The surface in play is a mostly helical face of a bacterial SiaC family regulatory phosphoprotein domain-containing protein, where nonpolar side chains lie among aspartates and glutamates. The binder is a nanobody. Every structure and binding outcome here is a computational prediction, and none comes from an assay.

Target sequence: MENIKIEATDRSPEIDFDFANNKFNLRGESYPEDVTAFYGPVVAKLEEHLGNQDGAAIAFNFELIYFNSSSAKILMGLFDLLDDTADDGNEVTITWAYEEEDDNMQELGEEFGEDLENAKFVLKEIAT

Starting nanobody: EVQLVESGGGVVQPGRSLRLSCAASGFIGLFTAMHWVRQAPGKGLEWIGNIRSGGKTRYNPSLKSLVTISRDDSTNTLYLQMNSLRAEDTAIYYCARSPPSVPRGDVGGFDSWGKGTLVTVSS

This is the structural model for those sequences.
């Protein structure tokens, strides 16, 4: 699977998917004009790759400073996909990074993490 | 919106096999899964299994040796293959879609349903 690197814009996050090393990063702000057009291609590749993993160690890092409700649906789907991947016998770690003063982002991460059954969830406070 | 239409039901003898189809039209969405669910006479809904957009399948453990779920991407059609049918497999069989974050087997969270197709296993 060829790696994916998408530079951040004002409305969309940086995406850095390293399939060879199972290290995935989503960083910045997310309110793209067309959420399906932006996320659709990267999600399709991620789903294919993760579905083929067995006994792998997988790290997914979220470092978001803002996201809208349509992006929140994507994030919920990513958490569900990662939890299913862990259920399949992989060691999946989800890191939710948030800025020290951003109580709202911390709370949102906690809410996404509450329903995880299999993946490991790590909250990470970062200094600005 | 998505529309789901099941087909392939009917009367079949015990011990035979049957393949059901679900034709999907409209926008299916990201991270969705397509499910098969059945309801026997006088019983509640029983989740059979699902397939995600990436092709990964999951099954109800009590049924996994008897059924296979597959998809034909070119026709946007979901299939349920059932083998060694018994009288207790008599049911209305539904195709359904779930949004993201709906737990497996939680039929209450499925947001689109077909009308169902009746399978009767009878000699």
């Amino acid at each position: 699977m060829e790696n994916i690197k998408i530079e951040a814009t004002d409305r969309s996050p940086e995406i850095d998917f390293d399939f060879a090393n199972n290290k995935f990063n989503l960083r910045g702000e997310s309110y793209p004009e067309d959420v399906t057009a932006f996320y659709g291609p990267v999600v399709a590749k991620l789903e294919e790759h993760l579905g083929n993993q067995d006994g792998a160690a997988i790290a997914f890092n979220f470092e978001l400073i803002y996201f809208n409700s349509s992006s929140a649906k994507i994030l919920m789907g990513l958490f569900d996909l990662l939890d299913d991947t862990a259920d399949d016998g992989n060691e999946v770690t989800i890191t939710w990074a948030y800025e020290e003063e951003d109580d709202n982002m911390q709370e949102l991460g906690e809410e996404f993490g509450e329903d995880l059954e299999n993946a490991k969830f790590v909250l990470k406070e970062i200094a600005t | 919106e998505v529309q789901l239409v099941e087909s392939g039901g009917g009367v079949v003898q015990p011990g035979r096999s049957l393949r059901l189809s679900c034709a999907a039209s409209g926008f299916i969405g990201l991270f969705t899964a397509m499910h098969w669910v059945r309801q026997a006479p006088g019983k509640g809904l029983e989740w059979i299994g699902n397939i995600r957009s990436g092709g990964k399948t999951r099954y109800n453990p009590s049924l996994k040796s008897l059924v296979t779920i597959s998809r034909d991407d070119s026709t946007n059609t979901l299939y349920l293959q059932m083998n060694s049918l018994r009288a207790e497999d008599t049911a209305i069989y539904y195709c359904a879609r779930s949004p993201p974050s709906v737990p497996r087997g939680d039929v209450g969270g499925f947001d689109s349903w077909g009308k169902g197709t009746l399978v009767t296993v009878s000699s």

Numbering is sequential along each chain, with no antibody scheme. Mutations are always in the binder, and each candidate is compared with the parent sequence, the best design so far.

## Candidate 1

What follows from K to H at position 56 in CDR2, with P to T at position 100 in CDR3? Computed binding holds about level, and the parent sequence stays. Neither design can be placed reliably on the target, so there are no contacts to compare.

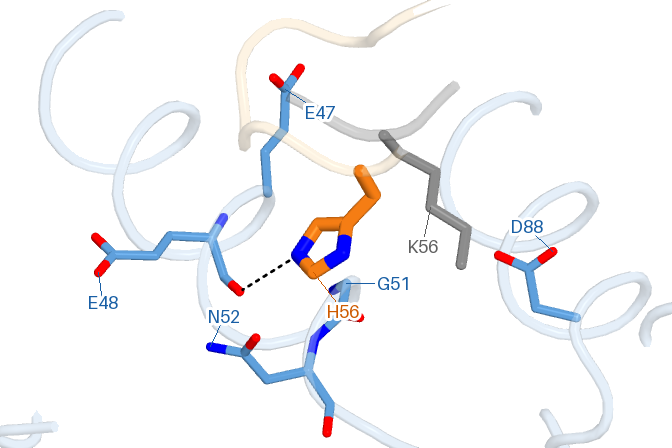
K to H at position 56 near target E47, E48 and G51, with the old side chain gray, the new one orange and target residues blue. Throughout, dashed lines are the polar contacts of just the one model drawn; the description keeps to bonds found in a majority of the models.

## Candidate 2

What about K to L at position 56 and P to I at position 100? Computed binding goes up, and both mutations are kept. The nanobody now takes a definite position, with L56 against target G51 and I100 against target D80 and L81. Since polar replacements made little difference, nonpolar bulk probably helps at one or both sites.

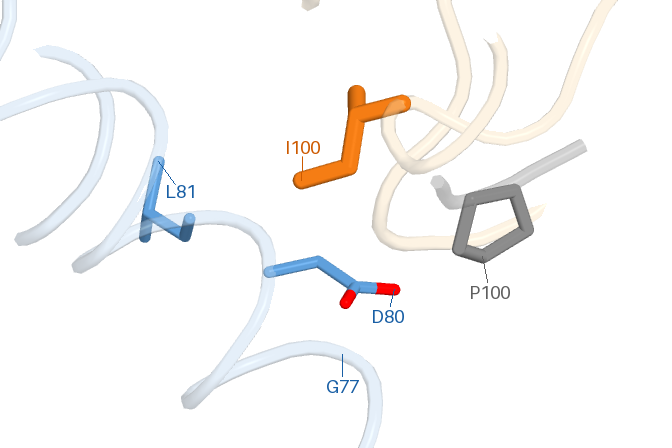
P to I at position 100 beside target G77, D80 and L81, with the old binder laid onto the new pose.

## Candidate 3

How does F to Y at position 31 in CDR1 fare with I to K at position 100? Computed binding goes down sharply, and the placement becomes uncertain. In the parent sequence, F31 nestles among target V43, I74, G77, L78 and L81. A hydroxyl may be costly to bury there, though losing I100 could also be responsible.

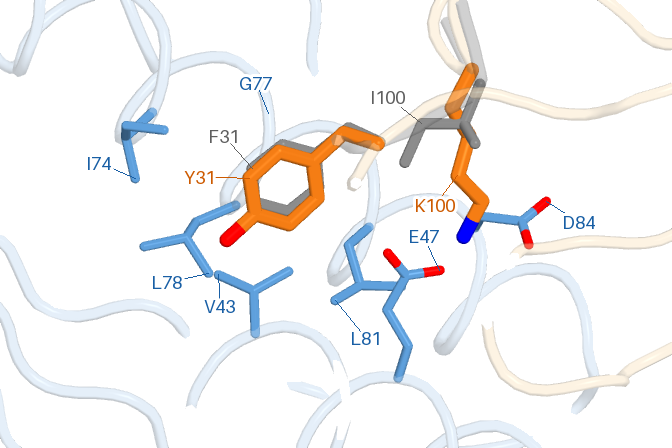
F to Y at position 31 and I to K at position 100, overlaid on the earlier pose near target V43, L78 and L81.

## Candidate 4

What happens with R to N at position 52 in CDR2 and I to L at position 100? Computed binding goes far down, leaving no dependable pose. Neutral asparagine cannot replace the salt bridges from R52 to target E47 and D84, and leucine's different branching may add to the cost.

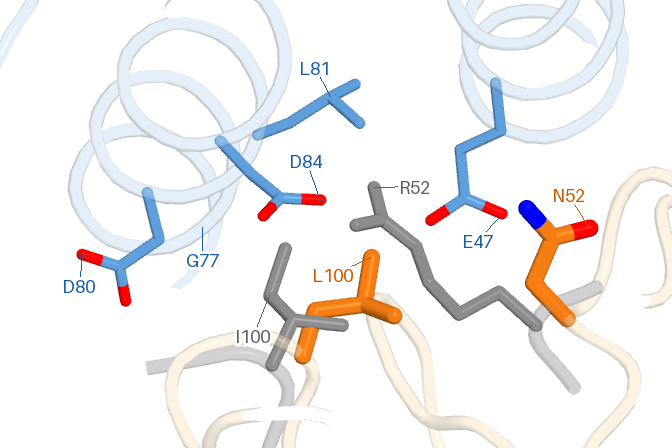
R to N at position 52 and I to L at position 100, with target E47, D80, L81 and D84.

## Candidate 5

And F to Y at position 31 with S to L at position 53 in CDR2? Computed binding drops steeply, with no clear placement. Leucine cannot make the side-chain hydrogen bond that S53 offers target E47. Tyrosine at 31 now features in two losses, which is suggestive but does not isolate it.

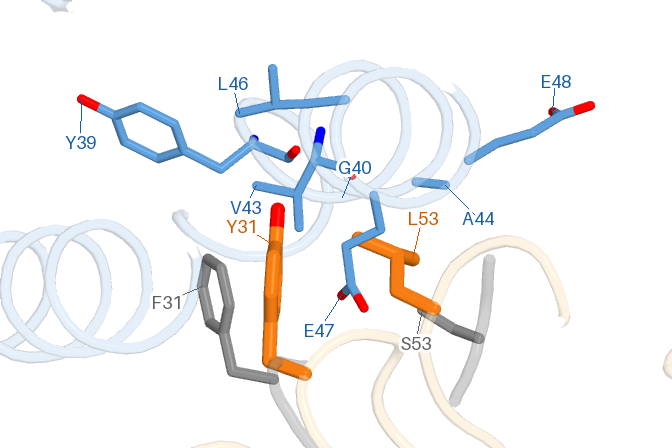
F to Y at position 31 and S to L at position 53, overlaid on the earlier pose near target V43, A44 and E47.

## Candidate 6

What does R to N at both positions 52 and 58 in CDR2 do? It sends computed binding far down, and the pose is unresolved. R52 had paired with target E47 and D84, and R58 with target D88, so the loop probably loses much of its attraction to these acids.

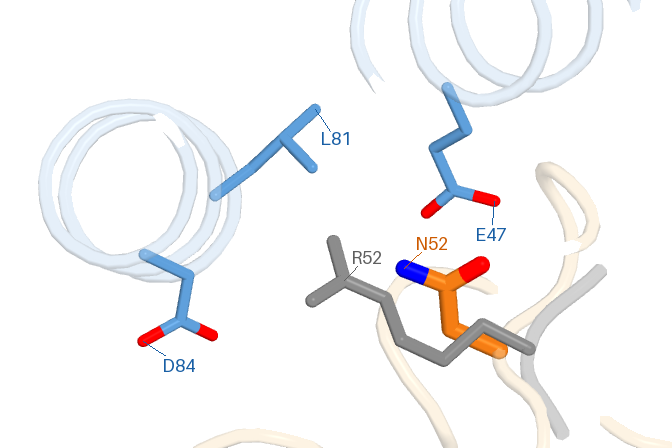
R to N at position 52, with target E47, L81 and D84.

## Candidate 7

How about F to I at position 27 in CDR1 with R to H at position 58? Computed binding goes up, and both enter the parent sequence. I27 gives up the contact F27 had with target T36, and H58 only grazes target D88, formerly a salt-bridge partner. Target E47 now hydrogen-bonds to the binder's F31 backbone instead of S53. These contacts do not readily explain the gain.

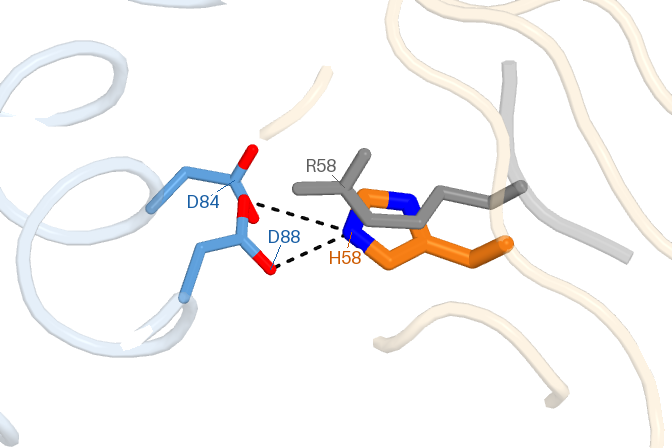
R to H at position 58, with target D84 and D88.

## Candidate 8

Where do F to I at position 31 and I to Y at position 100 lead? Computed binding goes down heavily, and no reliable pose remains. Isoleucine may underfill the nonpolar patch that F31 covers, while tyrosine may crowd target D80 and L81.

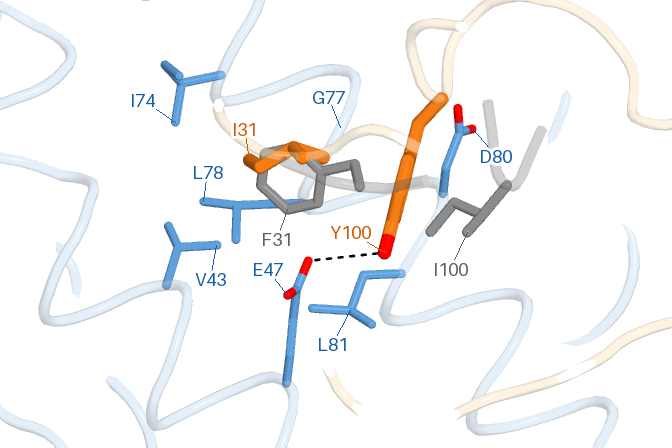
F to I at position 31 and I to Y at position 100, with target V43, I74, D80 and L81.

## Candidate 9

What comes of S to R at position 53 and L to F at position 56? Computed binding goes far down. R53 forms a salt bridge with target E47, which serine only brushed, and F56 spreads beyond target G51 to L50, L81, D84, T85 and D88. Further contacts appear elsewhere, but I100 loses target L81, S101 loses target D80, and F31 loses its backbone hydrogen bond. The added bulk may shift the binder out of a better fit.

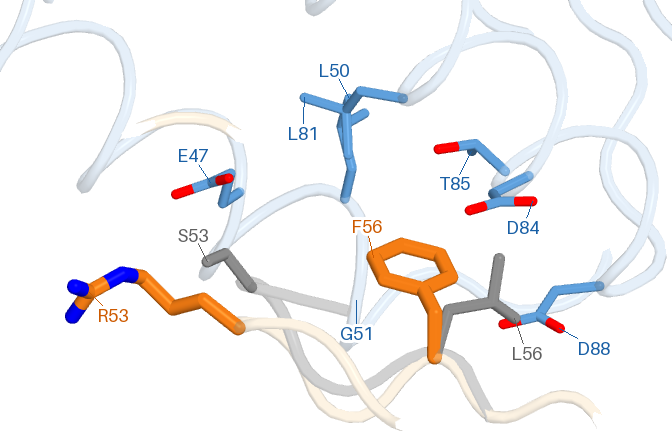
S to R at position 53 and L to F at position 56 near target E47, L50 and T85, with the old binder laid onto the new pose.

## Candidate 10

What does S to R at position 101 in CDR3 do alone? Computed binding goes up, and the mutation is carried forward. Serine rested against target D80; arginine keeps that contact and adds a salt bridge, while I100 gains contact with target D84. The charge pairing is the likely reason.

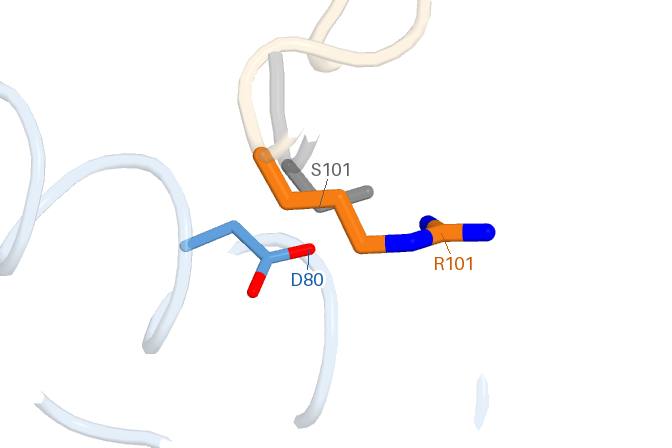
S to R at position 101, with target D80.

## Candidate 11

How do S to V at position 53 and R to H at position 104 in CDR3 fare? Computed binding falls sharply. V53 meets target A44, but H104 has no lasting contact where arginine bridged to target D84, D87 and D88. That loss probably matters, although binder L30, F31 and R52 also shed contacts.

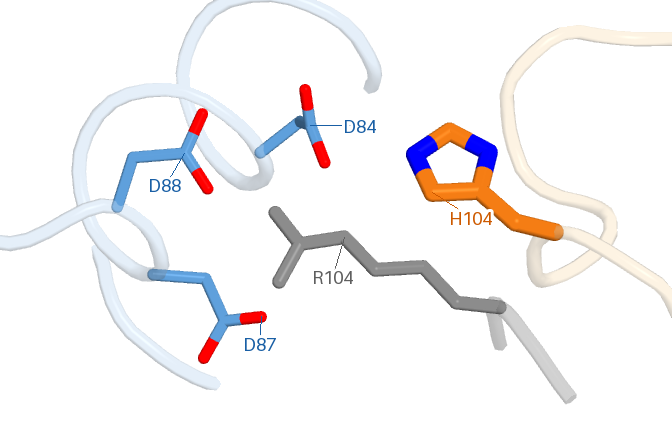
R to H at position 104, with target D84, D87 and D88.

## Candidate 12

What about G to N at position 54 in CDR2 with R to Y at position 101? Computed binding goes down a long way, and the placement is uncertain. Tyrosine cannot keep the salt bridge to target D80, and asparagine may fit poorly where glycine skimmed target E47 and E48.

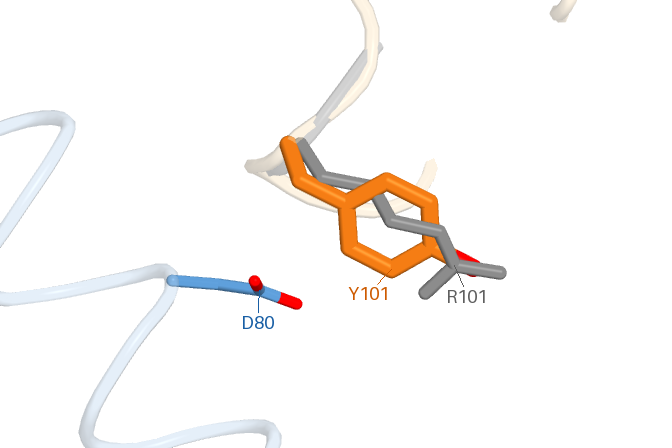
R to Y at position 101, overlaid on the earlier pose beside target D80.

## Candidate 13

And R to Y at position 101 with L to S at position 56? Computed binding again goes far down, with no settled pose. The missing charge near target D80 is a shared suspect, but this candidate also removes the leucine that lay against target G51.

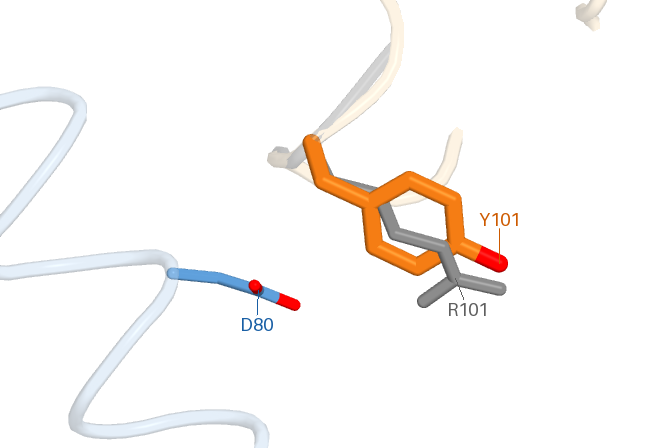
R to Y at position 101 near target D80, with this variant laid onto the earlier pose.

## Candidate 14

What follows from R to L at position 52 and R to S at position 101? Computed binding drops steeply. L52 hardly reaches target D84, where arginine made a salt bridge while lying on target L81. S101 still touches target D80 but carries no charge, suggesting that nearness to these acids is not enough.

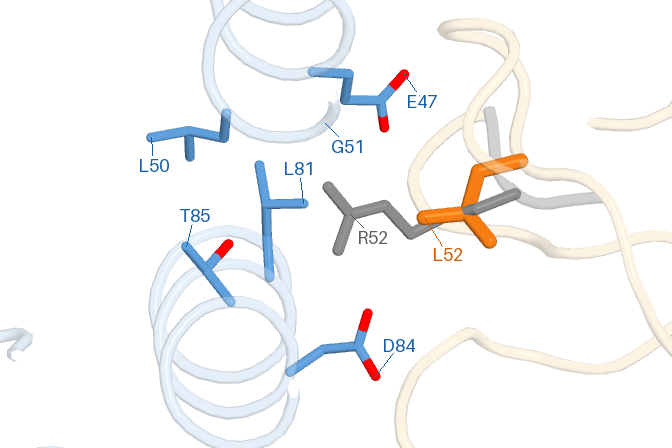
R to L at position 52, with target E47, L81 and D84.

## Candidate 15

How does L to R at position 30 in CDR1 combine with S to H at position 53? Computed binding goes down greatly, and the pose becomes unreliable. L30 sat on target G40 and V43, an uncharged spot that may not suit arginine. Histidine could also crowd target E47.

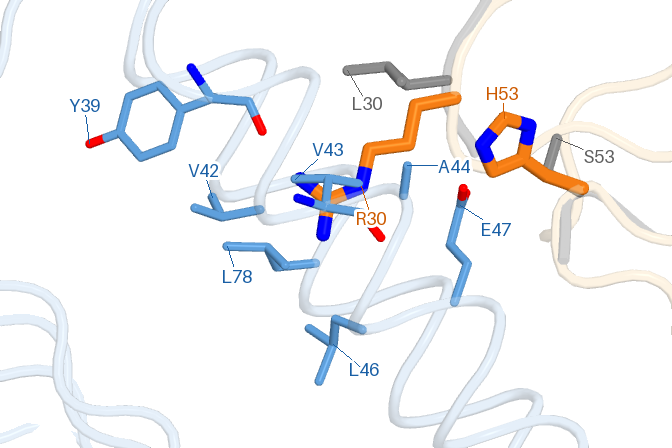
L to R at position 30 and S to H at position 53, overlaid on the earlier pose near target Y39, V43 and E47.

## Candidate 16

What happens with H to K at position 58 and I to W at position 100? Computed binding goes far down, without a clear placement. In the parent sequence, H58 now hydrogen-bonds to target D88, and I100 lies against target D80 and D84. Lysine seems compatible with an acid, so tryptophan's size is the likelier, though unproven, cause.

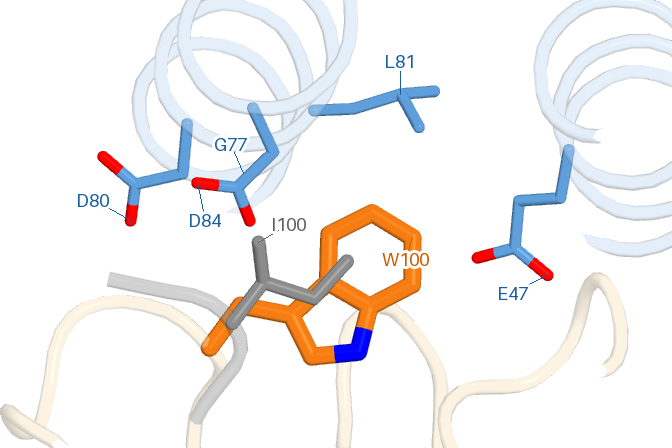
I to W at position 100, with target D80, L81 and D84.

## Candidate 17

Where do G to P at position 54 and R to T at position 101 lead? They take computed binding sharply down and leave the pose undetermined. The salt bridge to target D80 is removed again, and proline may distort CDR2 beside target E47 and E48.

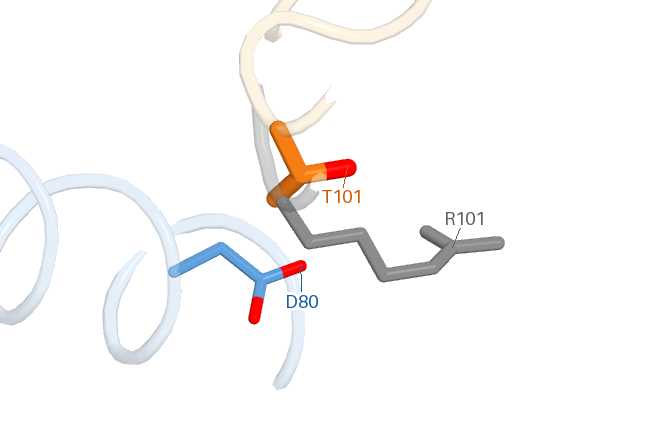
R to T at position 101, with target D80.

## Candidate 18

What about H to R at position 58 with P to K at position 103 in CDR3? Computed binding goes up, and both are kept. Where histidine hydrogen-bonded to target D88, R58 forms salt bridges with target D84 and D88 and a hydrogen bond to the D84 backbone. K103 pairs with target E117, whereas proline had no stable partner. R52 also gains a hydrogen bond to target T85, while L56 leaves target G51. Either new charge could account for the gain.

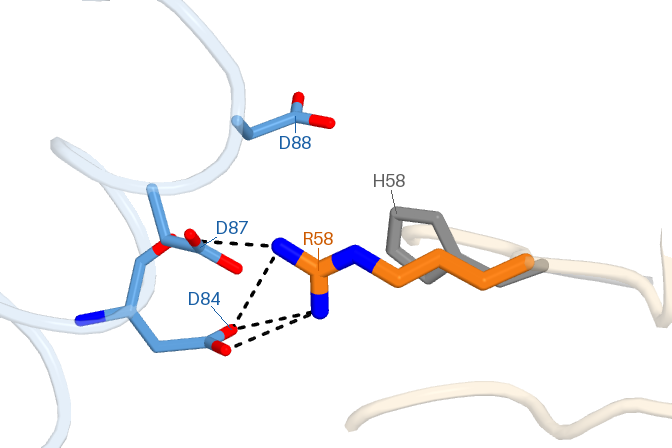
H to R at position 58, with target D84, D87 and D88.

## The resulting nanobody

Candidate 18 is the best overall, with computed binding far above the start and a confidently predicted interface. It carries I27, L56, I100, R101 and K103, with position 58 back at its original arginine.

Final sequence: EVQLVESGGGVVQPGRSLRLSCAASGIIGLFTAMHWVRQAPGKGLEWIGNIRSGGLTRYNPSLKSLVTISRDDSTNTLYLQMNSLRAEDTAIYYCARSPIRVKRGDVGGFDSWGKGTLVTVSS

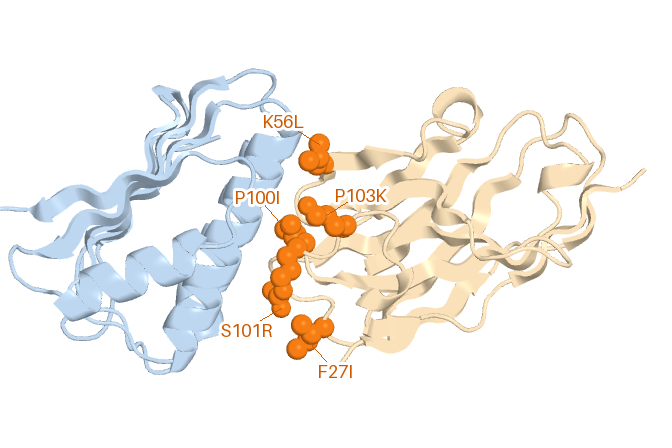
The whole final complex, with the target pale blue, the binder pale orange and side chains that differ from the start as orange spheres.

## What this target wants

The predictions favor a nonpolar center flanked by positive charge. Binder F31 covers the patch around target V43, I74, L78 and L81, supported by L30 and I100, with another medium-sized nonpolar side chain at 56. Arginines at 52, 58, 101 and 104 meet the acidic row of target D80, D84, D87 and D88, and lysine at 103 reaches target E117. Position 58 also accepts histidine.

The predictions disfavor candidates that remove arginine at 52, 101 or 104, replace F31 or I100, put a charge at 30, or enlarge S53 or G54. Those warnings come from paired mutations, so individual blame remains uncertain. Extra contacts alone do not ensure better computed binding, particularly when existing ones are lost in exchange.